# Substitutions in a minibinder against ScpB

The target is the SMC-Scp complex subunit ScpB.

Target sequence: MTDFNQQHQLAQQHSKSIEAILHASETPITAKQLCHWLSINPNQLSMALTVLQQRLSQGALTLADTASGYRLQIANDFSPLIQQVFPQRQETLSQALLETLSVIAYKQPVTRGDIEQIRGVTVSSNILRQLFDKGWIIEQGFRDTLGRPALLHTTPAFLAAFGLKSLQDLPKLPDVQQLEI

Starting binder: MEPPFPPGDNSDIYVMVQMIRIRQEKDEKKKREIAKESLEWQRKKKFSEQEIEYFKEYVKENVKQ

The predicted pose of the binder on its target:
């Protein structure tokens, strides 16, 4: 009984510390870093994050668990409003980058060669580097063919950046065959 | 024309795939159908006039009358 109340009070205190850290940071913070800075174990972190998530659910922010760690972000429901109020805040992405990302999103797992065949153009190493740097794609596995080219997948960070909860939330293509040779 | 694509909307992913489908399609009638479908989607999702015009320019360059 006393242990439960103390654990709950500690989770409340840690949730406030985590919120302050995430608000002050310009970059995501890993679970390992949070445990280190607050001198807590993973179970204590999990309890504190649950408390934080519950508190945030009544506001305009969400707790995002990205490939690079935790961060606070504006809830997706407000994206149209923010885009309207601050239209120049949005980063512009090239069509070539977005096409490449879209092919990976719809056809993953794919190799670089698969993307080039679908798009009809050579895929720039610079574009792939940008997608990796943003944390939107990863290499996972290899195709069992000559050269053993890496297979590309999207990441949870891609889903968060594009307002998706899962890949199944992508709009379905019409009843034509999806992206073919 | 500079593409006006902000991140964070899955509608951009859809439109990009539709652009690829237009380039791959060999039948000009089907190209026009894909373009029409894509424009209807963009208007339904309330894309900006700048975004719609960008797509219209793409259609002019890749789809015959």
């Amino acid at each position: 009984m006393t242990d439960f109340n103390q654990q709950h009070q500690l989770a409340q205190q840690h949730s406030k510390s985590i919120e302050a850290i995430l608000h002050a940071s310009e970059t995501p913070i890993t679970a390992k870093q949070l445990c280190h800075w607050l001198s807590i174990n993973p179970n204590q972190l999990s309890m504190a994050l649950t408390v934080l998530q519950q508190r945030l659910s009544q506001g305009a922010l969400t707790l995002a668990d990205t490939a690079s760690g935790y961060r606070l972000q504006i809830a997706n429901d407000f994206s149209p409003l923010i885009q309207q109020v601050f239209p120049q805040r949005q980063e512009t992405l090239s069509q070539a980058l977005l096409e490449t990302l879209s092919v990976i999103a719809y056809k993953q797992p794919v190799t670089r060669g698969d993307i080039e065949q679908i798009r009809g153009v050579t895929v720039s190493s610079n574009i792939l580097r940008q997608l990796f740097d943003k944390g939107w794609i990863i290499e996972q596995g290899f195709r069992d063919t000559l050269g053993r080219p890496a297979l590309l997948h999207t990441t949870p960070a891609f889903l968060a950046a594009f307002g998706l909860k899962s890949l199944q939330d992508l709009p379905k293509l019409p009843d034509v065959q999806q992206l073919e040779i | 024309m500079e593409p006006p694509f902000p991140p964070g909307d899955n509608s951009d992913i859809y439109v990009m795939v539709q652009m690829i489908r237009i380039r791959q399609e060999k039948d000009e009638k089907k190209k026009r159908e894909i373009a029409k479908e894509s424009l209807e989607w963009q208007r339904k999702k309330k894309f900006s006039e700048q975004e719609i015009e960008y797509f219209k320019e793409y259609v002019k360059e890749n789809v015959k009358q």

All structures and binding effects here are computed predictions, and experiments could show otherwise.

## Trial 1: M16Y/Q24K

Engineered into the starting binder, M16Y/Q24K is predicted to tighten binding and becomes the running best. The start cannot be placed reliably on ScpB, whereas this variant docks through helix 1. Y16 lies against target Q95, L98 and E99, and the K24 amine donates hydrogen bonds to the target backbone at Q117 and I118. Either substitution could be responsible.

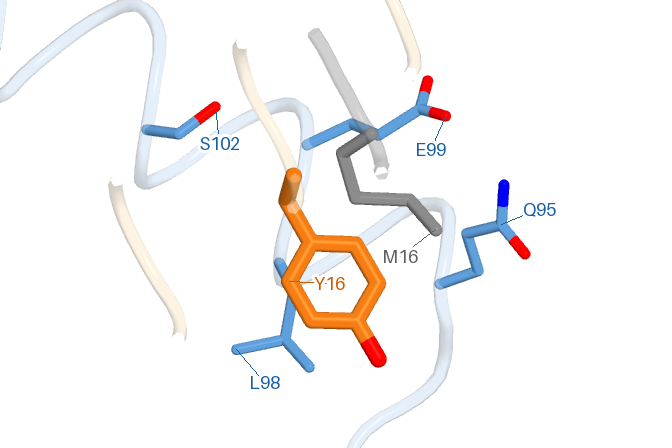
M16Y, with the old side chain in gray, the new in orange, and target Q95, L98, E99 and S102 in blue. Throughout, dashed lines are the polar contacts of just the one model drawn; the text follows the consensus of the predictions, so the two can differ.

## Trial 2: N10L/S48W

In this binder, N10L/S48W reduces predicted binding and is dropped. In helix 1, leucine adds packing against target L170 and P171 but cannot make asparagine's hydrogen bond to the target's D169 backbone. The binder shifts, and its Y54 loses a hydrogen bond to target Q95. Loop position 48 makes no lasting contact either way, though an indirect effect is possible.

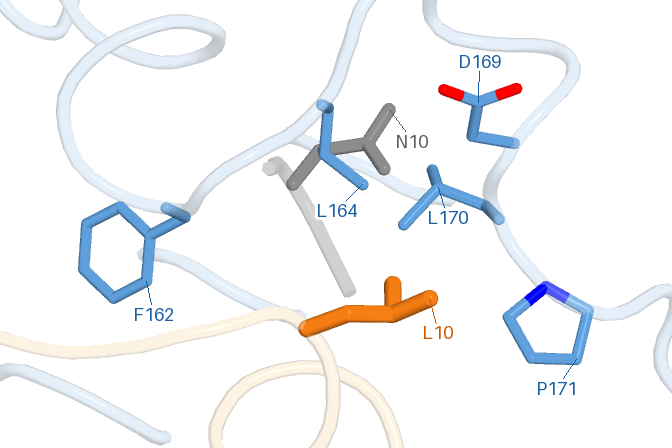
N10L near target F162, L164, D169, L170 and P171, with the old binder superposed on the new pose.

## Trial 3: F5Y/I20R/Y54L

The prediction for F5Y/I20R/Y54L is a far worse binder, and it is discarded. No reliable binding mode remains. Previously, loop residue F5 touched target Q90, I20 packed against target E99, I118 and R119, and Y54 in helix 3 hydrogen-bonded to target Q95. Arginine may fit poorly beside target I118 and R119, but its effect is not isolated.

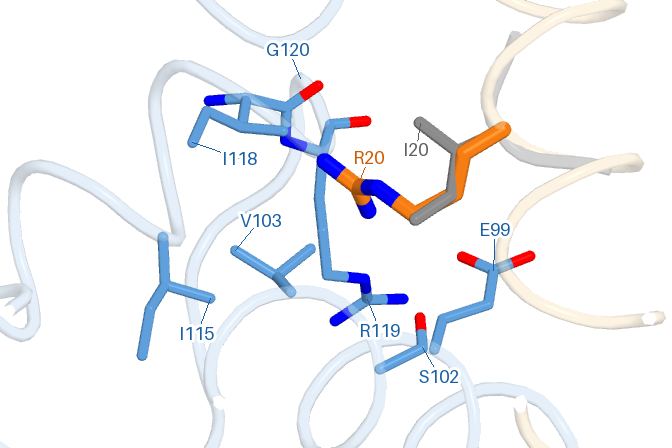
I20R overlaid on the earlier pose, near target E99, I118 and R119.

## Trial 4: R21K/R23M/Y54Q

The binder is altered by R21K/R23M/Y54Q. Its modelled grip loosens greatly, so the running best stands. The variant's placement is uncertain, leaving only the old contacts to interpret. R21 and Y54 hydrogen-bonded to target Q178 and Q95, respectively. R23 formed a salt bridge with target E99 and a hydrogen bond to the target's R119 backbone, neither of which a methionine side chain can supply.

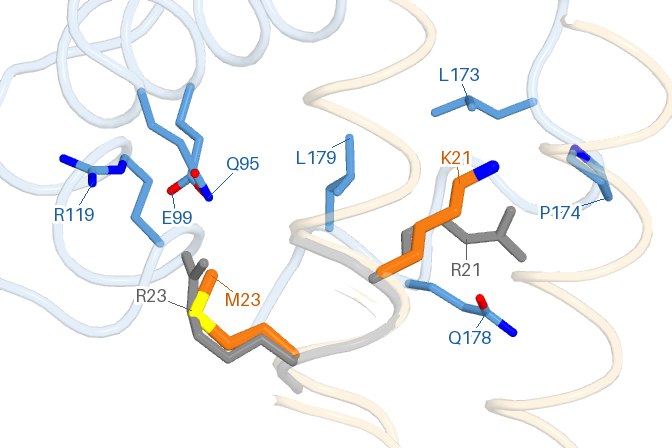
R23M and R21K overlaid on the earlier pose, near target E99, R119 and Q178.

## Trial 5: G8E/Y16M/V17Y

Predicted affinity following G8E/Y16M/V17Y turns out higher, and all three substitutions are carried forward. In helix 1, the larger Y17 keeps target S102, Y106 and L173, gives up L179, and reaches V103 and K107, plausibly filling this surface better than valine. Loop residue E8 meets target L93 and F162 and forms a backbone hydrogen bond with A161. The restored M16 has the same partners as tyrosine, suggesting that a ring is unnecessary there. The pose also shifts, bringing binder M1 against target E26.

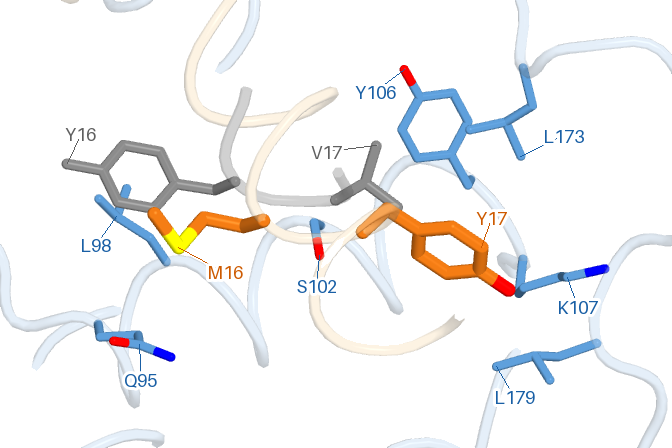
V17Y and Y16M with target Q95, L98, S102, Y106, K107 and L173.

## Trial 6: R23M/K24R

Introduced into the running best, R23M/K24R is expected to loosen binding sharply and is not kept. The complex loses its defined arrangement. Methionine again removes the charge that paired with target E99, while arginine brings a broader head group to where K24 met the target's Q117 backbone. Two large setbacks involving R23M suggest that R23 matters, although neither tests it alone.

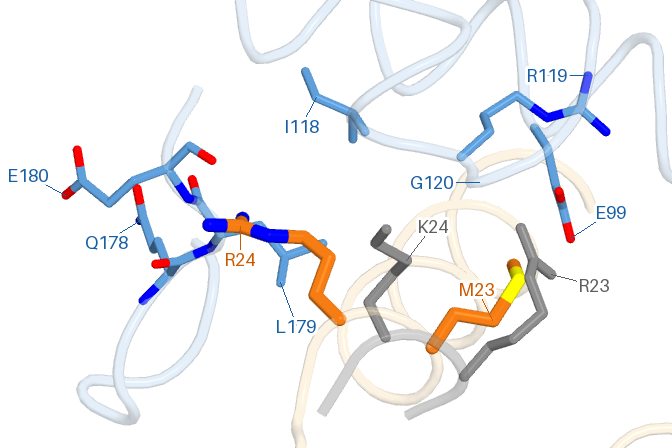
K24R and R23M overlaid on the earlier pose, near target E99, I118, R119 and G120.

## Trial 7: P3Y/E8G

In this binder, P3Y/E8G boosts computed binding, giving a new running best. Loop residue P3 only grazed target I74, whereas Y3 rests against target Q95 and L98. Restoring G8 gives up the contacts with target L93 and F162, but the binder repositions, with P7 now on target L93 and N10 hydrogen-bonded to the target's F162 backbone. The gain may reflect this rearrangement as much as the new ring.

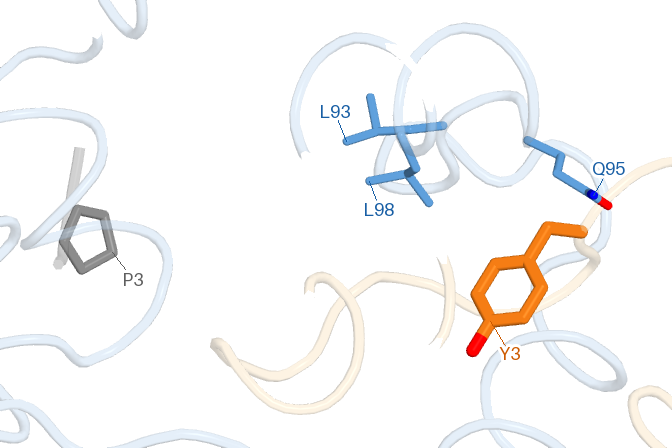
P3Y near target L93, Q95 and L98, with the old binder superposed on the new pose.

## Trial 8: Q18I/E51D

Q18I/E51D gives what is predicted to be a much worse binder and is set aside. Q18 in helix 1 lay against target P174, while the shorter, branched isoleucine only brushes target L173. The pose moves, and binder Y3 leaves target Q95 and L98 for H23. Position 51 has no persistent target contact, though aspartate, a poorer helix former, might unsettle helix 3.

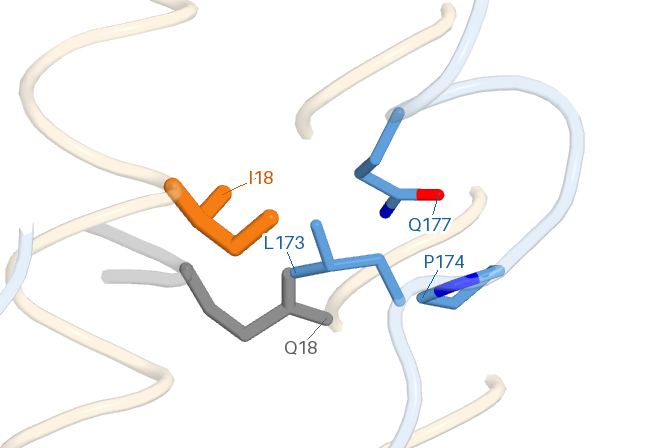
Q18I with target L173, P174 and Q177.

## Trial 9: Y17I/E51A

The binder takes on Y17I/E51A. Its predicted hold weakens, and the running best is unchanged. I17 gains target L179 but loses K107 and I118, much resembling the earlier valine and supporting a preference for a long aromatic side chain. Position 51 stays out of the interface.

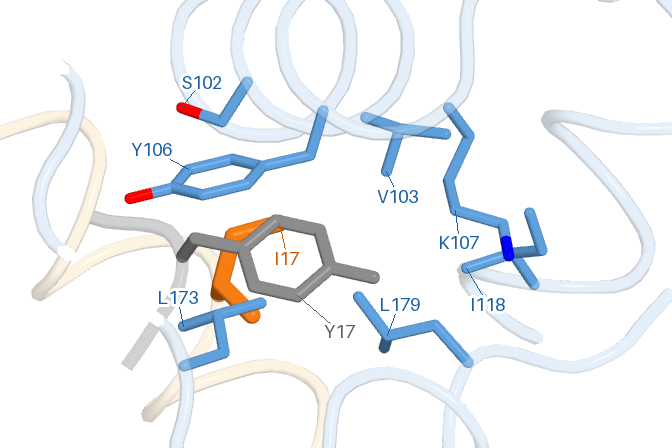
Y17I with target S102, V103, Y106, K107, I118, L173 and L179.

## Trial 10: P6S/K24L

Computed affinity after P6S/K24L is far lower, and neither substitution is retained. Leucine cannot donate lysine's hydrogen bond to the target's Q117 backbone and only skims the neighboring residues. In the loop, S6 loses proline's faint contact with target E91 and T92, and binder P7 comes away from target L93 and F162, perhaps because the loop is less rigid.

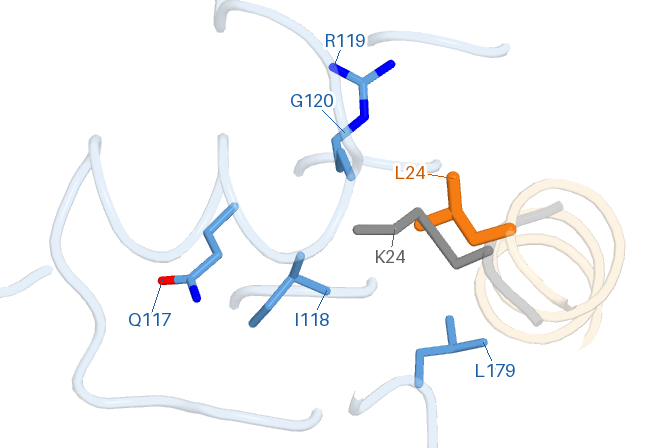
K24L with target Q117, I118, R119 and G120.

## Trial 11: F5Q/K24W

Built into the running best, F5Q/K24W is predicted to weaken binding severely and is rejected. The variant has no dependable docked position. F5 had only a marginal contact with target T92, so the likelier cause is the bulky indole replacing the slender lysine that reached the target's Q117 backbone.

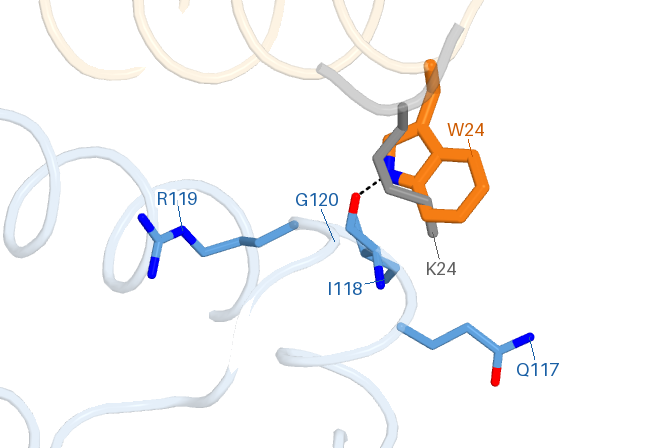
K24W with target Q117, I118, R119 and G120.

## Trial 12: E2Y/D12I/I13L

Here E2Y/D12I/I13L strengthens modelled binding and becomes the running best. In helix 1, L13 keeps target L101, S102, F158 and F162 while releasing Y106 and L170. I12 lightly touches target L98 and F162, where removing a charge may help, and loop residue Y2 finds no stable partner. Elsewhere, binder Y14 gains target K172 and binder R21 gains target V176, but other packing is lost, so the contacts do not clearly explain the improvement.

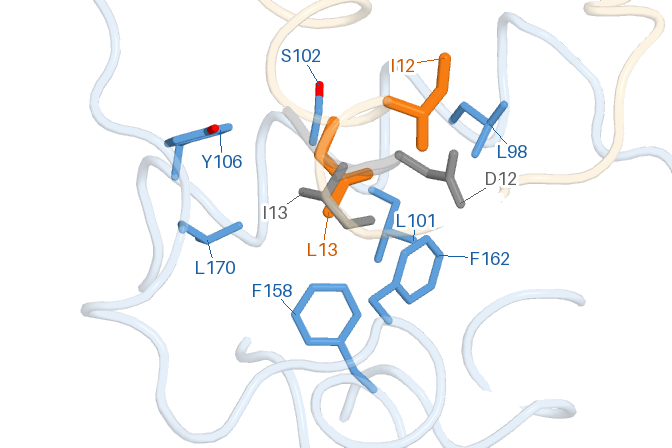
I13L and D12I with target L98, L101, S102, F158 and F162.

## Trial 13: Y3H/D9E/R21Q

Y3H/D9E/R21Q is expected to make a far poorer binder and is dropped. H3 sits on target A161 instead of L98, while loop position 9 still just grazes target F162. Q21, shorter than arginine, loses both the hydrogen bond to the target's P174 backbone and the packing against V176. Binder Y14 and Q18 also lose contacts along that segment, suggesting that this edge of the interface loosens.

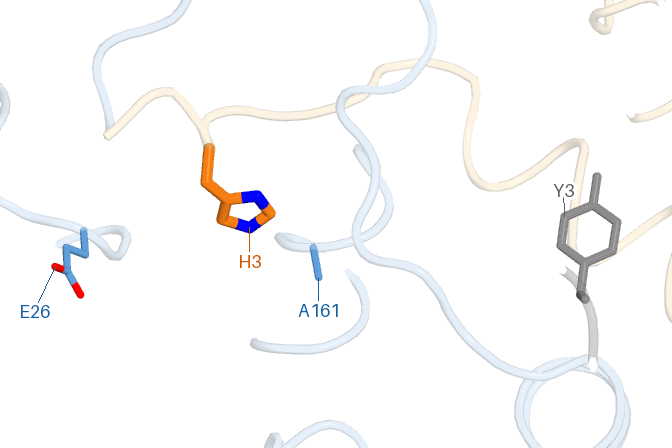
Y3H with target E26 and A161, with the old binder superposed on the new pose.

## Trial 14: M1Y/F5Q

The binder is changed by M1Y/F5Q. Its computed grip slackens, so the running best stays. Formerly brushing target S94 and Q95, position 1 now engages target H23 through E26 with packing and hydrogen bonds, and Q5 bonds to the target's I74 backbone. These additions apparently fail to offset lost packing against target L98, K172 and V176.

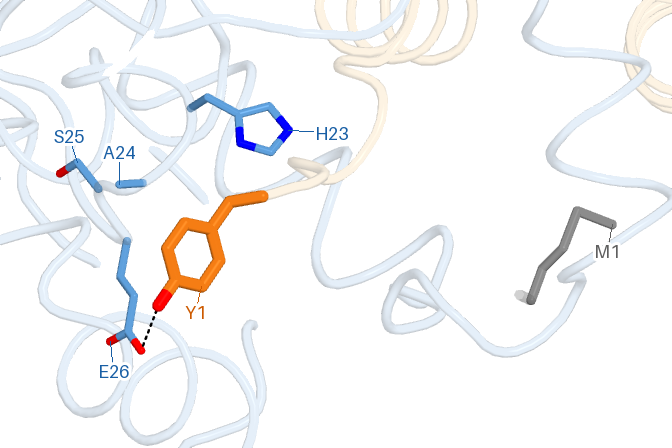
M1Y near target H23, A24, S25 and E26, with the old binder superposed on the new pose.

## Trial 15: M16T/W41L

Predicted affinity following M16T/W41L comes out lower, and the pair is not adopted. The short T16 keeps target L98 and E99 but no longer reaches Q95. In helix 2, L41 loses tryptophan's packing against target P171 and only skims K172. The pose shifts, plausibly because both replacements cover less surface.

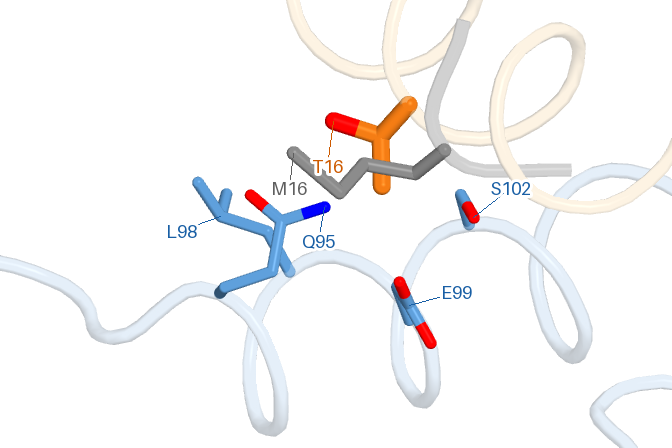
M16T with target Q95, L98, E99 and S102.

## Trial 16: M16Q/R21F/K30F

Engineered into the running best, M16Q/R21F/K30F greatly loosens predicted binding and is discarded. The polar Q16 retains only target L98. F21 moves onto target Q177 and L179 and cannot hydrogen-bond to the P174 backbone, while F30 in helix 2 trades target L179 for V176. The binder shifts and its Y14 loses target K172 and P174, so the added rings seem poor compensation.

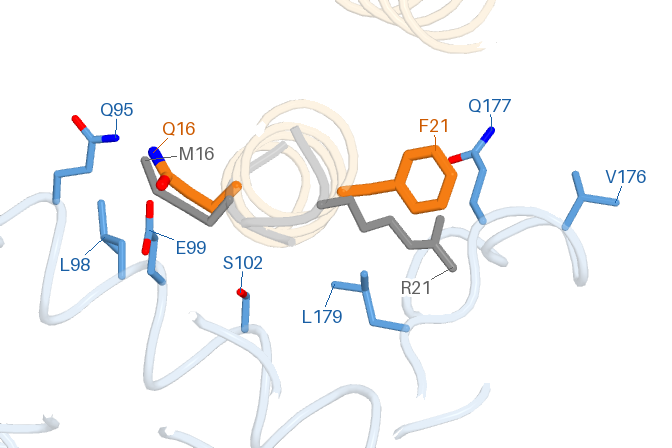
M16Q and R21F with target Q95, L98, E99, V176, Q177 and L179.

## The resulting design and what ScpB favors

The best of the series is the trial 12 variant, E2Y/P3Y/D12I/I13L/V17Y/Q24K relative to the start. It is predicted to bind far better than the starting binder, with a confidently modelled interface.

Final binder: MYYPFPPGDNSILYVMYQMIRIRKEKDEKKKREIAKESLEWQRKKKFSEQEIEYFKEYVKENVKQ

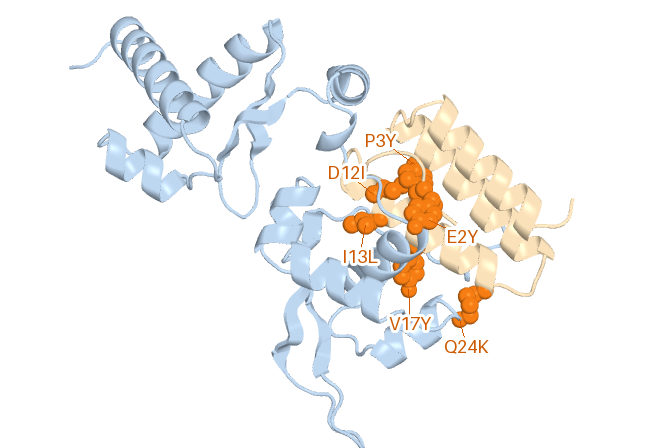
The final complex, with ScpB in pale blue, the binder in pale orange, and side chains that differ from the start as orange spheres.

The predictions favor an interface carried by binder helix 1, although no substitution is tested alone. Its center suits sizeable nonpolar or aromatic side chains: L13 against target L101, F158 and F162, M16 across target Q95, L98 and E99, Y17 reaching target Y106 and K107, and I20 beside target I118.

Around this center, they favor hydrogen-bond donors that reach the target backbone: N10 to target F162, R21 to target P174, R23 to target R119, and K24 to target Q117 and I118. R23 also pairs with target E99. Binder Y14, Q18 and W41 cover the target's P171 to P174 loop, while binder Y3 and Y54 meet target L98 and Q95, respectively.

Predicted binding falls in variants that make those donors hydrophobic, replace K24 even with arginine, put a charge at position 20, or place smaller or more polar residues at 16, 17 or 41 in place of the final ones, as with T16, Q16, I17 and L41. Extra contacts from the binder's N-terminus appear not to be worth losing packing along the main interface.